# Side-chain substitutions in a minibinder for a ChrR-like cupin

The target was a ChrR-like cupin domain-containing protein from Bacteroidales.

Target sequence: MADYIDLFDDSNWQMAPEYTSQARKKVLHDEGGLKIILLKLHAGFNLAPHSHLMSEQHVILKGEYEGEGQVFPEGSYRSFKAHQKHGPFKSKDGALILVIWGT

Starting binder sequence: GEEEEEEEEQYFSQKVINIFERVLLQHVQDPEKRRAIRQIFNEIRRRQLKINARDGVRLFLALLRLPASELRAEFRRFLREIEEEEEEQQ

Co-folded model of the target and the binder:
Amino acid sequence: MADYIDLFDDSNWQMAPEYTSQARKKVLHDEGGLKIILLKLHAGFNLAPHSHLMSEQHVILKGEYEGEGQVFPEGSYRSFKAHQKHGPFKSKDGALILVIWGT
Amino acid sequence: GEEEEEEEEQYFSQKVINIFERVLLQHVQDPEKRRAIRQIFNEIRRRQLKINARDGVRLFLALLRLPASELRAEFRRFLREIEEEEEEQQ
């Protein structure tokens, strides 16, 4: 019912337990083997290294995060192949990330 | 004076714009729609549009979901909204 509003309303963030309690998400698309979320990292975000069964892409829209000891500011693009290990991830001041899985 | 340098605006960089186009084209197979998407992103770059994260994600999803015949009209609406937002910068 409120899907249109959820896309453009900052108040409808969901918990993102796959990341940590320091993250929130909005699912923007989940069809045809393509999943896209908007991921908000809160200040102090910290996630241990991991890997995924599917490819994963990150577009840093706002803020920055540190991955594998390197800082990725706004405008950074990262692509991880299926089963590629990545992390640890940290974000001192938070970040907004478009996360894409699939294809 | 003593104030910091200009704070970075919330607008997308050219890198983010280029990546959005690349990702869209990975998931669009119709040649007419692909052509329309390329034309829209060329126009975004040519105009050096200031696009914040909310507007950029909104446009990305619209272009992903809409048929080729509706993309030009959607982009014209997007342009009007960007212009209106800039005029409200007070």
């Amino acid at each position: 019912m409120a899907d249109y509003i959820d896309l453009f309303d900052d108040s409808n963030w969901q918990m993102a337990p796959e990341y940590t309690s320091q993250a929130r998400k909005k699912v923007l698309h989940d069809e045809g083997g393509l999943k896209i979320i908007l991921l908000k990292l809160h200040a102090g975000f910290n996630l241990a290294p991991h890997s995924h069964l599917m490819s994963e892409q990150h577009v840093i829209l706002k803020g920055e995060y540190e991955g594998e000891g390197q800082v990725f500011p706004e405008g950074s693009y990262r692509s991880f192949k299926a089963h590629q290990k990545h992390g640890p991830f940290k974000s001192k001041d938070g970040a907004l990330i478009l996360v894409i899985w699939g294809t | 004076g003593e104030e910091e340098e200009e704070e970075e605006e919330q607008y997308f960089s050219q890198k983010v714009i280029n990546i959005f186009e690349r990702v869209l084209l990975q998931h669009v197979q119709d040649p007419e729609k692909r052509r329309a998407i390329r034309q829209i992103f060329n126009e975004i770059r040519r105009r050096q549009l200031k696009i914040n994260a909310r507007d950029g994600v909104r446009l990305f999803l619209a272009l992903l979901r809409l048929p080729a015949s509706e993309l030009r009209a959607e982009f014209r609406r997007f342009l009007r909204e960007i212009e209106e937002e800039e005029e409200e910068q007070q």

All structures were computed, and each effect came from comparing predicted interfaces rather than from measurement.

## R65Q

The substitution R65Q was predicted to leave binding essentially unchanged. In helix 4 of the binder, arginine had hydrogen-bonded to the backbone of target L28, whereas glutamine bonded to the neighboring H29. One polar contact apparently replaced the other. The starting design remained the parent.

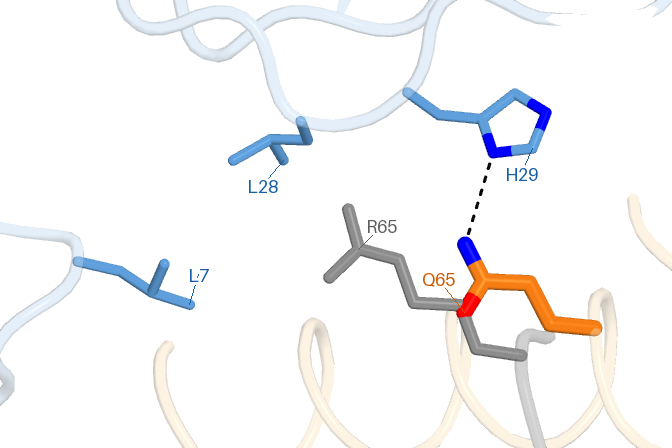
R65Q near target L7, L28 and H29, with the old side chain in gray, the new one in orange and target residues in blue. Only one of the repeated predictions is pictured each time, with dashes for its possible hydrogen bonds; the text counts only contacts that most of the models share.

## E5R and F12L

Together, E5R and F12L were predicted to strengthen binding. Binder position 5, in helix 1, had no persistent target contact with either side chain. In the following loop, F12 had rested against target L61, while the smaller leucine only grazed L61 and E74. Binder E7 gained a backbone hydrogen bond to target K62, suggesting that the chain had settled differently. Both substitutions were carried forward.

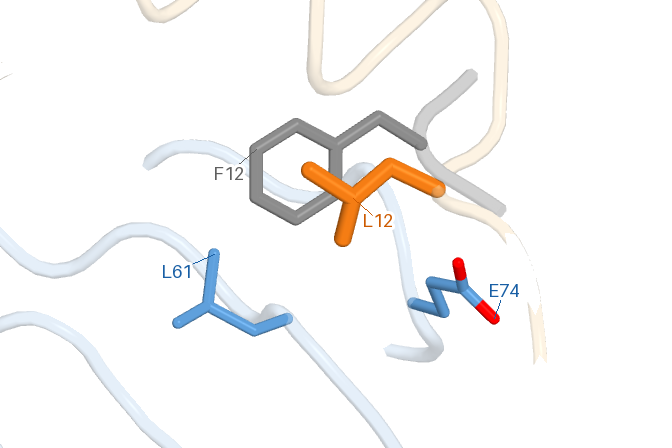
F12L beside target L61 and E74.

## I19V

The I19V variant was expected to bind about as well as the parent. Both side chains, on binder helix 2, lay against target V59 and Y77, so the extra carbon of isoleucine seemed dispensable. The parent was retained.

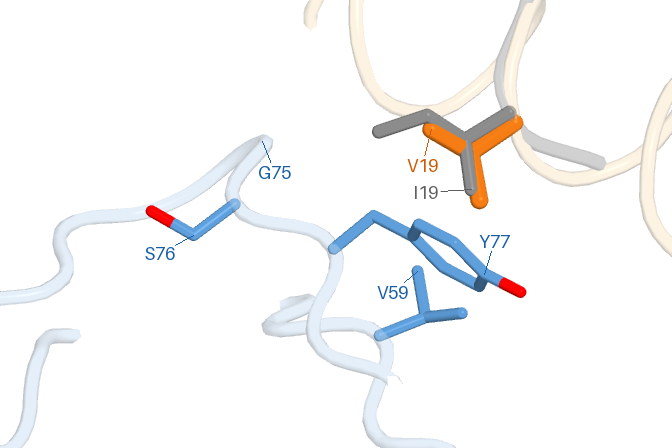
I19V with target V59, G75, S76 and Y77.

## Y11P and K15R

Combining Y11P with K15R was predicted to improve binding. The binder's loop tyrosine had only brushed target E74; with proline there, positions 10 and 11 both formed backbone hydrogen bonds to target K62. Arginine on helix 2 lay against target G75, as lysine had. Proline restricts the backbone and may have held the loop in a suitable shape, although its effect was not isolated. This variant became the parent.

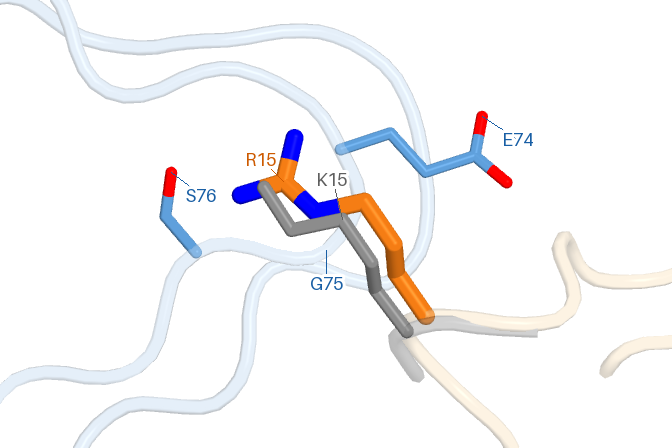
K15R next to target E74, G75 and S76.

## E7L, R54H, F60Y and R65G

A variant carrying E7L, R54H, F60Y and R65G was far less likely to bind, by the model, and could not be placed reliably on the target. In the parent, binder E7 had grazed target K62, while on helix 4, R54 had met target F8, F60 had met L98, and R65 had hydrogen-bonded to L28 and H29. A hydroxyl beside leucine, a shorter side chain at 54 or a helix-loosening glycine could each have been costly. None was kept.

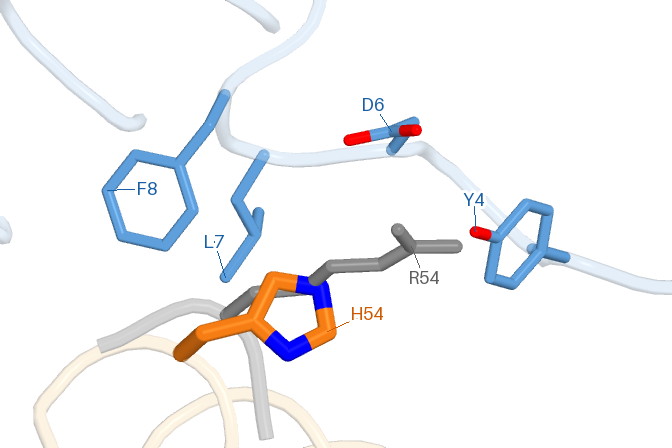
R54H near target Y4, D6, L7 and F8.

## V16A and R58N

With V16A and R58N, the design was expected to be a weaker binder. Valine on binder helix 2 had lightly touched target I60, L61, E74 and G75, of which alanine reached only G75. Asparagine on helix 4 sat against target Y4, which arginine had merely skimmed. Reduced nonpolar coverage at position 16 was a plausible cause, though not separately tested. The parent stood.

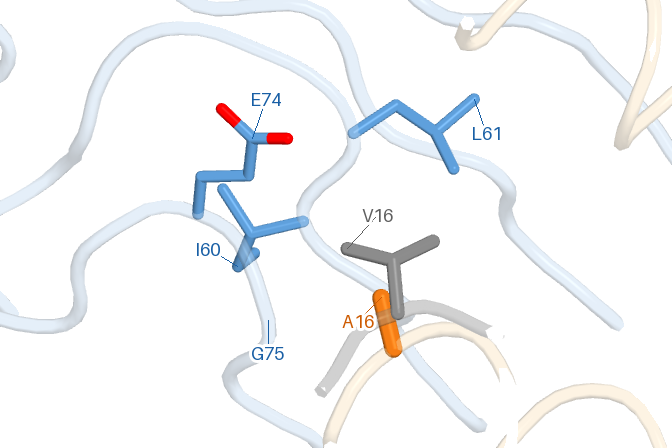
V16A with target I60, L61, E74 and G75.

## A53G

On its own, A53G was predicted to impair binding severely. The alanine methyl on binder helix 4 had leaned against target F8, and the glycine variant had no dependable bound structure. Glycine both removes that methyl and makes a helix more flexible, so the cost may have involved local structure as well as contact. Alanine stayed.

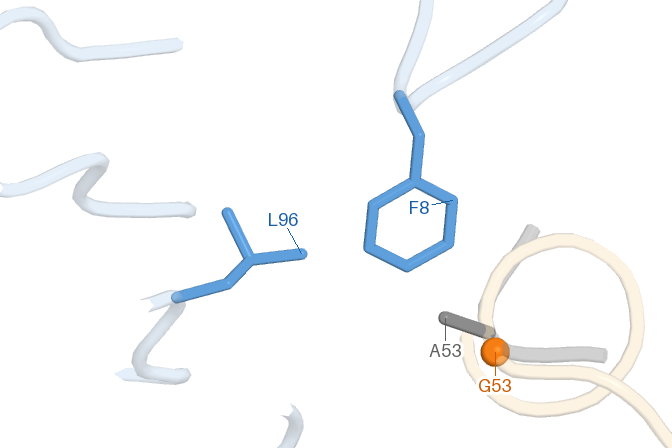
A53G near target F8 and L96.

## V57I and L64M

The helix 4 pair V57I and L64M was predicted to weaken binding. Isoleucine kept the valine's contact with target L7 and also reached L38 and L61, while methionine met target L34 just as leucine had. The contacts did not explain the decline, and touching more residues was evidently no guarantee of a better fit. Neither substitution was adopted.

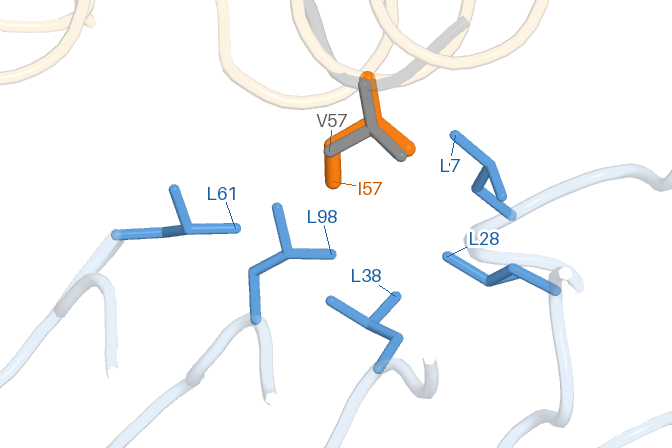
V57I among target L7, L28, L38, L61 and L98.

## V23T and R54V

The variant with V23T and R54V was predicted to bind worse. On binder helix 2, valine had lain against target Y77, but the more polar threonine only brushed Q57 and I100. Valine at binder position 54 kept the contact with target F8 and added L7, while binder Q10 lost its backbone bond to target K62. Losing that bond or the nonpolar contact with Y77 may have outweighed the gains. The parent was kept.

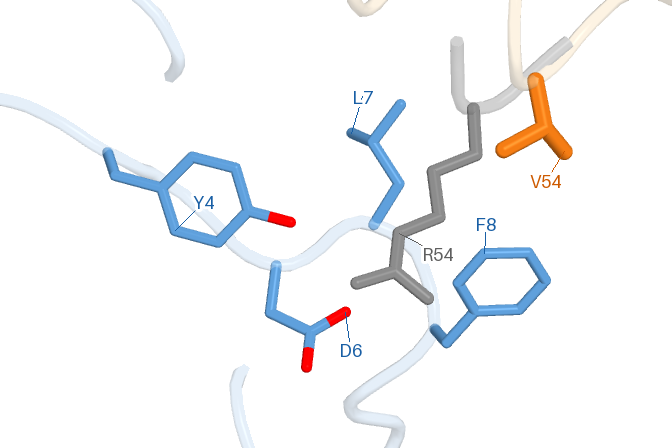
R54V beside target Y4, D6, L7 and F8.

## E7L

Tested alone, E7L made no appreciable difference to predicted binding. Leucine on binder helix 1 made fuller contact with target K62 than glutamate had, and binder E4 reached target K40, but the Q10 backbone bond to K62 disappeared. E7L was therefore unlikely to have caused the earlier four-substitution setback by itself. It was not carried forward.

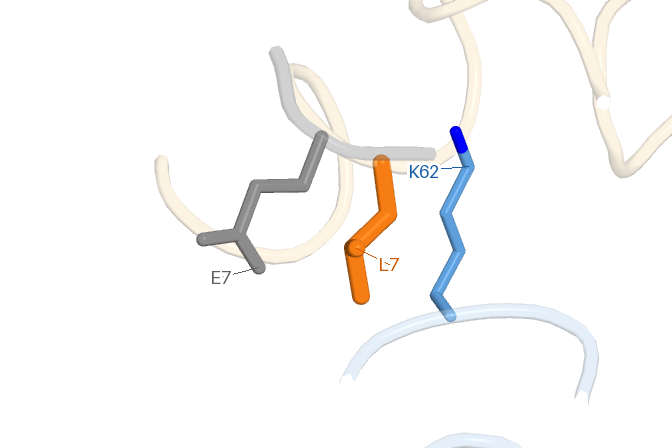
E7L next to target K62.

## E8L

One position along, E8L was predicted to strengthen binding greatly. Glutamate had formed a salt bridge with target K40, whereas leucine nestled against target L7 and F8. Binder E3 now paired with K40 and binder E4 met target W13, although Q10 lost its backbone bond to target K62. Leucine probably anchored helix 1 on a hydrophobic patch while other glutamates took over the charge pairing. This variant became the parent.

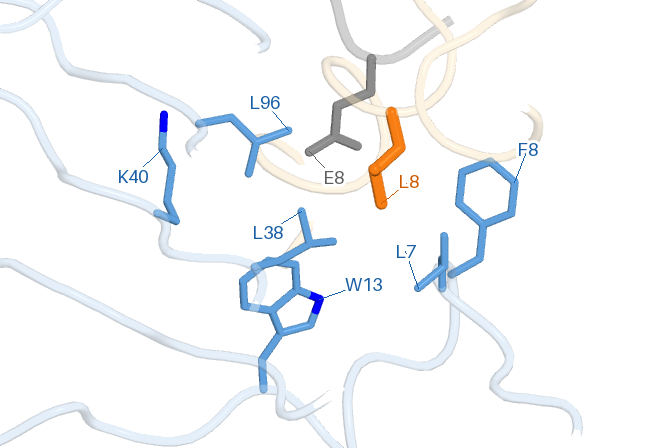
E8L with target L7, F8, W13, L38, K40 and L96.

## R5N, R54H, V57A and F60M

The combination of R5N, R54H, V57A and F60M was expected to be a much weaker binder, and its position on the target was uncertain. In the parent, binder R5 had contacted target F8, R54 both L7 and F8, V57 L7, and F60 L98. Smaller side chains at all these sites probably eroded the hydrophobic interface, but no single substitution could be blamed. The parent was unchanged.

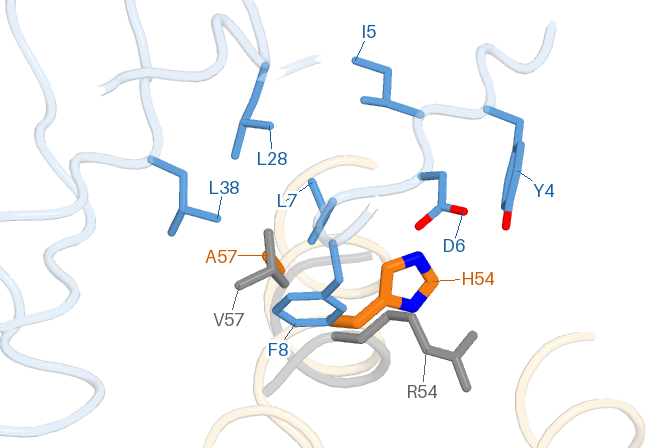
R54H and V57A near target Y4, I5, L7, F8, L28 and L38.

## E3W, L8V, Q10D and R15T

Introducing E3W, L8V, Q10D and R15T was predicted to weaken binding sharply. Tryptophan found no lasting partner in place of the E3 salt bridge to target K40, and the shorter valine kept target F8 but lost L7. Binder E7 also lost its salt bridge to K40, and binder E4 left target W13. Aspartate gained a backbone bond to target K62 and threonine still met G75, but these apparently could not offset a loosened helix 1. The variant was set aside.

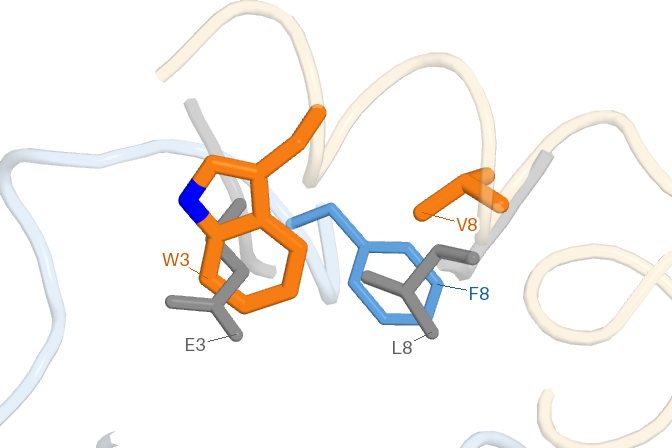
E3W and L8V with target F8, shown with the old binder laid onto the new pose.

## Q10I and R54K

Pairing Q10I with R54K made the design much less likely to bind, by the model. Local contacts persisted: isoleucine in the binder loop met target K62, and lysine met target L7 and F8. However, binder E3 lost its salt bridge to target K40, and binder E4 lost target W13. Either substitution might have shifted helix 1 indirectly. The parent stayed in place.

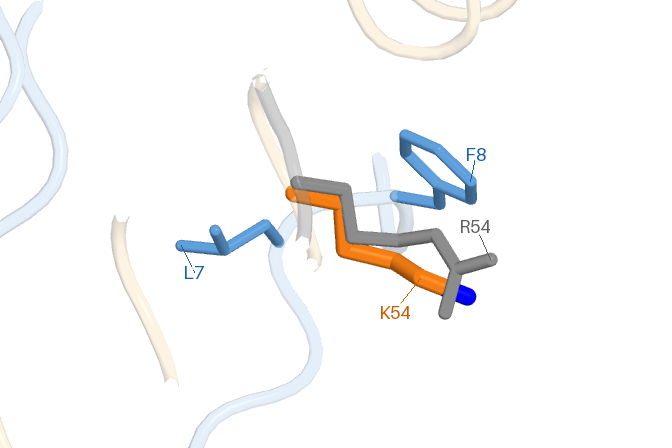
R54K beside target L7 and F8.

## R5V, E9A, S13N and R22Y

The set R5V, E9A, S13N and R22Y left predicted binding about level. Valine preserved the contact with target F8, alanine reduced the neighboring one, and tyrosine replaced arginine against target Y77. In the binder loop, asparagine hydrogen-bonded to the backbone of target E74, which serine had only grazed. Elsewhere, binder E4 approached the like-charged target D10, and binder V16 lost target L61. Gains and losses may have cancelled, and the parent was retained.

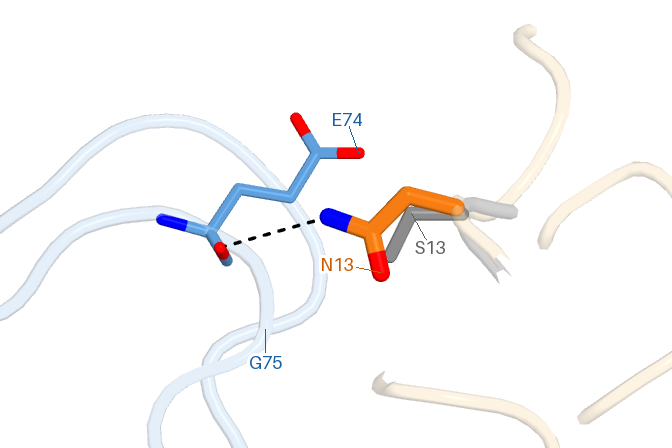
S13N near target E74 and G75.

## R65L

Predicted binding was largely unaffected by R65L. Leucine gave up the arginine's hydrogen bonds to target L28 and H29 but rested against H29, and binder L61 gained contact with target I36. As with glutamine, the result suggested that this position did not need a positive charge. Arginine was kept.

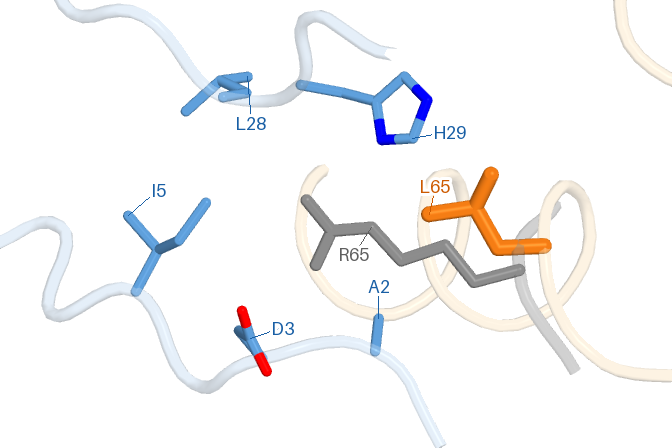
R65L with target A2, D3, I5, L28 and H29.

## I19V, R22M, A53V and R58N

A variant combining I19V, R22M, A53V and R58N was predicted to bind better. On binder helix 2, V19 kept target V59 and Y77 but lost G75, and methionine provided an uncharged surface against Y77 in place of arginine. On helix 4, V53 reached target K62, where alanine in this parent had no persistent contact. Asparagine gave up target Y4 and only skimmed I5 and L7. Since I19V had been neutral earlier and R58N had belonged to a less favorable pair, R22M and A53V were plausible contributors, though neither was isolated. All four were carried forward.

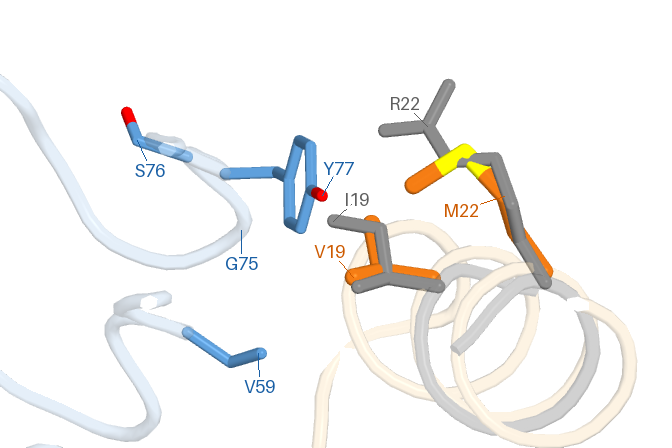
I19V and R22M against target V59, G75, S76 and Y77.

## The resulting design

That variant was the best overall, with a confidently modelled interface and much stronger predicted binding than the starting design. It carried E5R, E8L, Y11P, F12L, K15R, I19V, R22M, A53V and R58N.

Final binder sequence: GEEEREELEQPLSQRVINVFEMVLLQHVQDPEKRRAIRQIFNEIRRRQLKINVRDGVNLFLALLRLPASELRAEFRRFLREIEEEEEEQQ

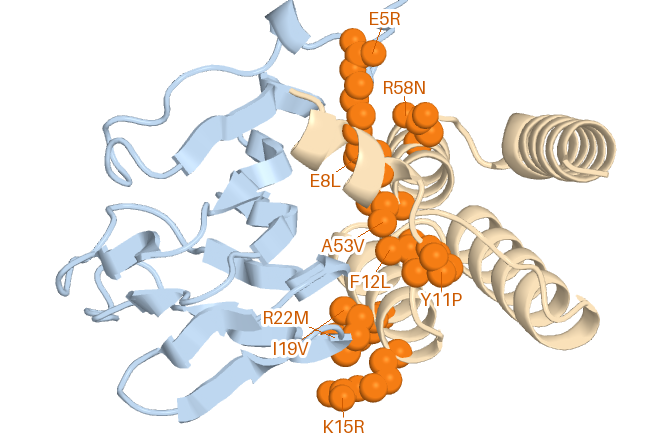
The whole final complex, with the target in pale blue, the binder in pale orange and side chains that differ from the start as orange spheres.

## What the predictions favor

The predictions favored hydrophobic coverage of target L7 and F8, most clearly by leucine at binder position 8, supported by R54 and V57. Every variant that replaced R54 fared worse, although each had other substitutions. Around this patch, binder glutamates at 3 and 7 paired with target K40, E4 met target W13 and H42, and R5 paired with target D10.

Along the target's strands, the favored design placed nonpolar binder residues L12, V16, V19, F20, M22 and V23 over target L61, V59 and Y77. Binder F60, L61 and L64 covered target L98, L28 and L34, respectively. Hydrogen bonds completed the fit, from the backbone of binder P11 to target K62, from S13 to E74, and from Q26 and H27 to Q57. Binder position 65 tolerated charged, polar or nonpolar side chains, and position 19 accepted isoleucine or valine.

The clearest thing to avoid was glycine at binder position 53. With less certainty, the predictions also argued against shrinking the side chains at 8, 16, 57 and 60, making position 23 polar, or leaving target K40 without an acidic partner.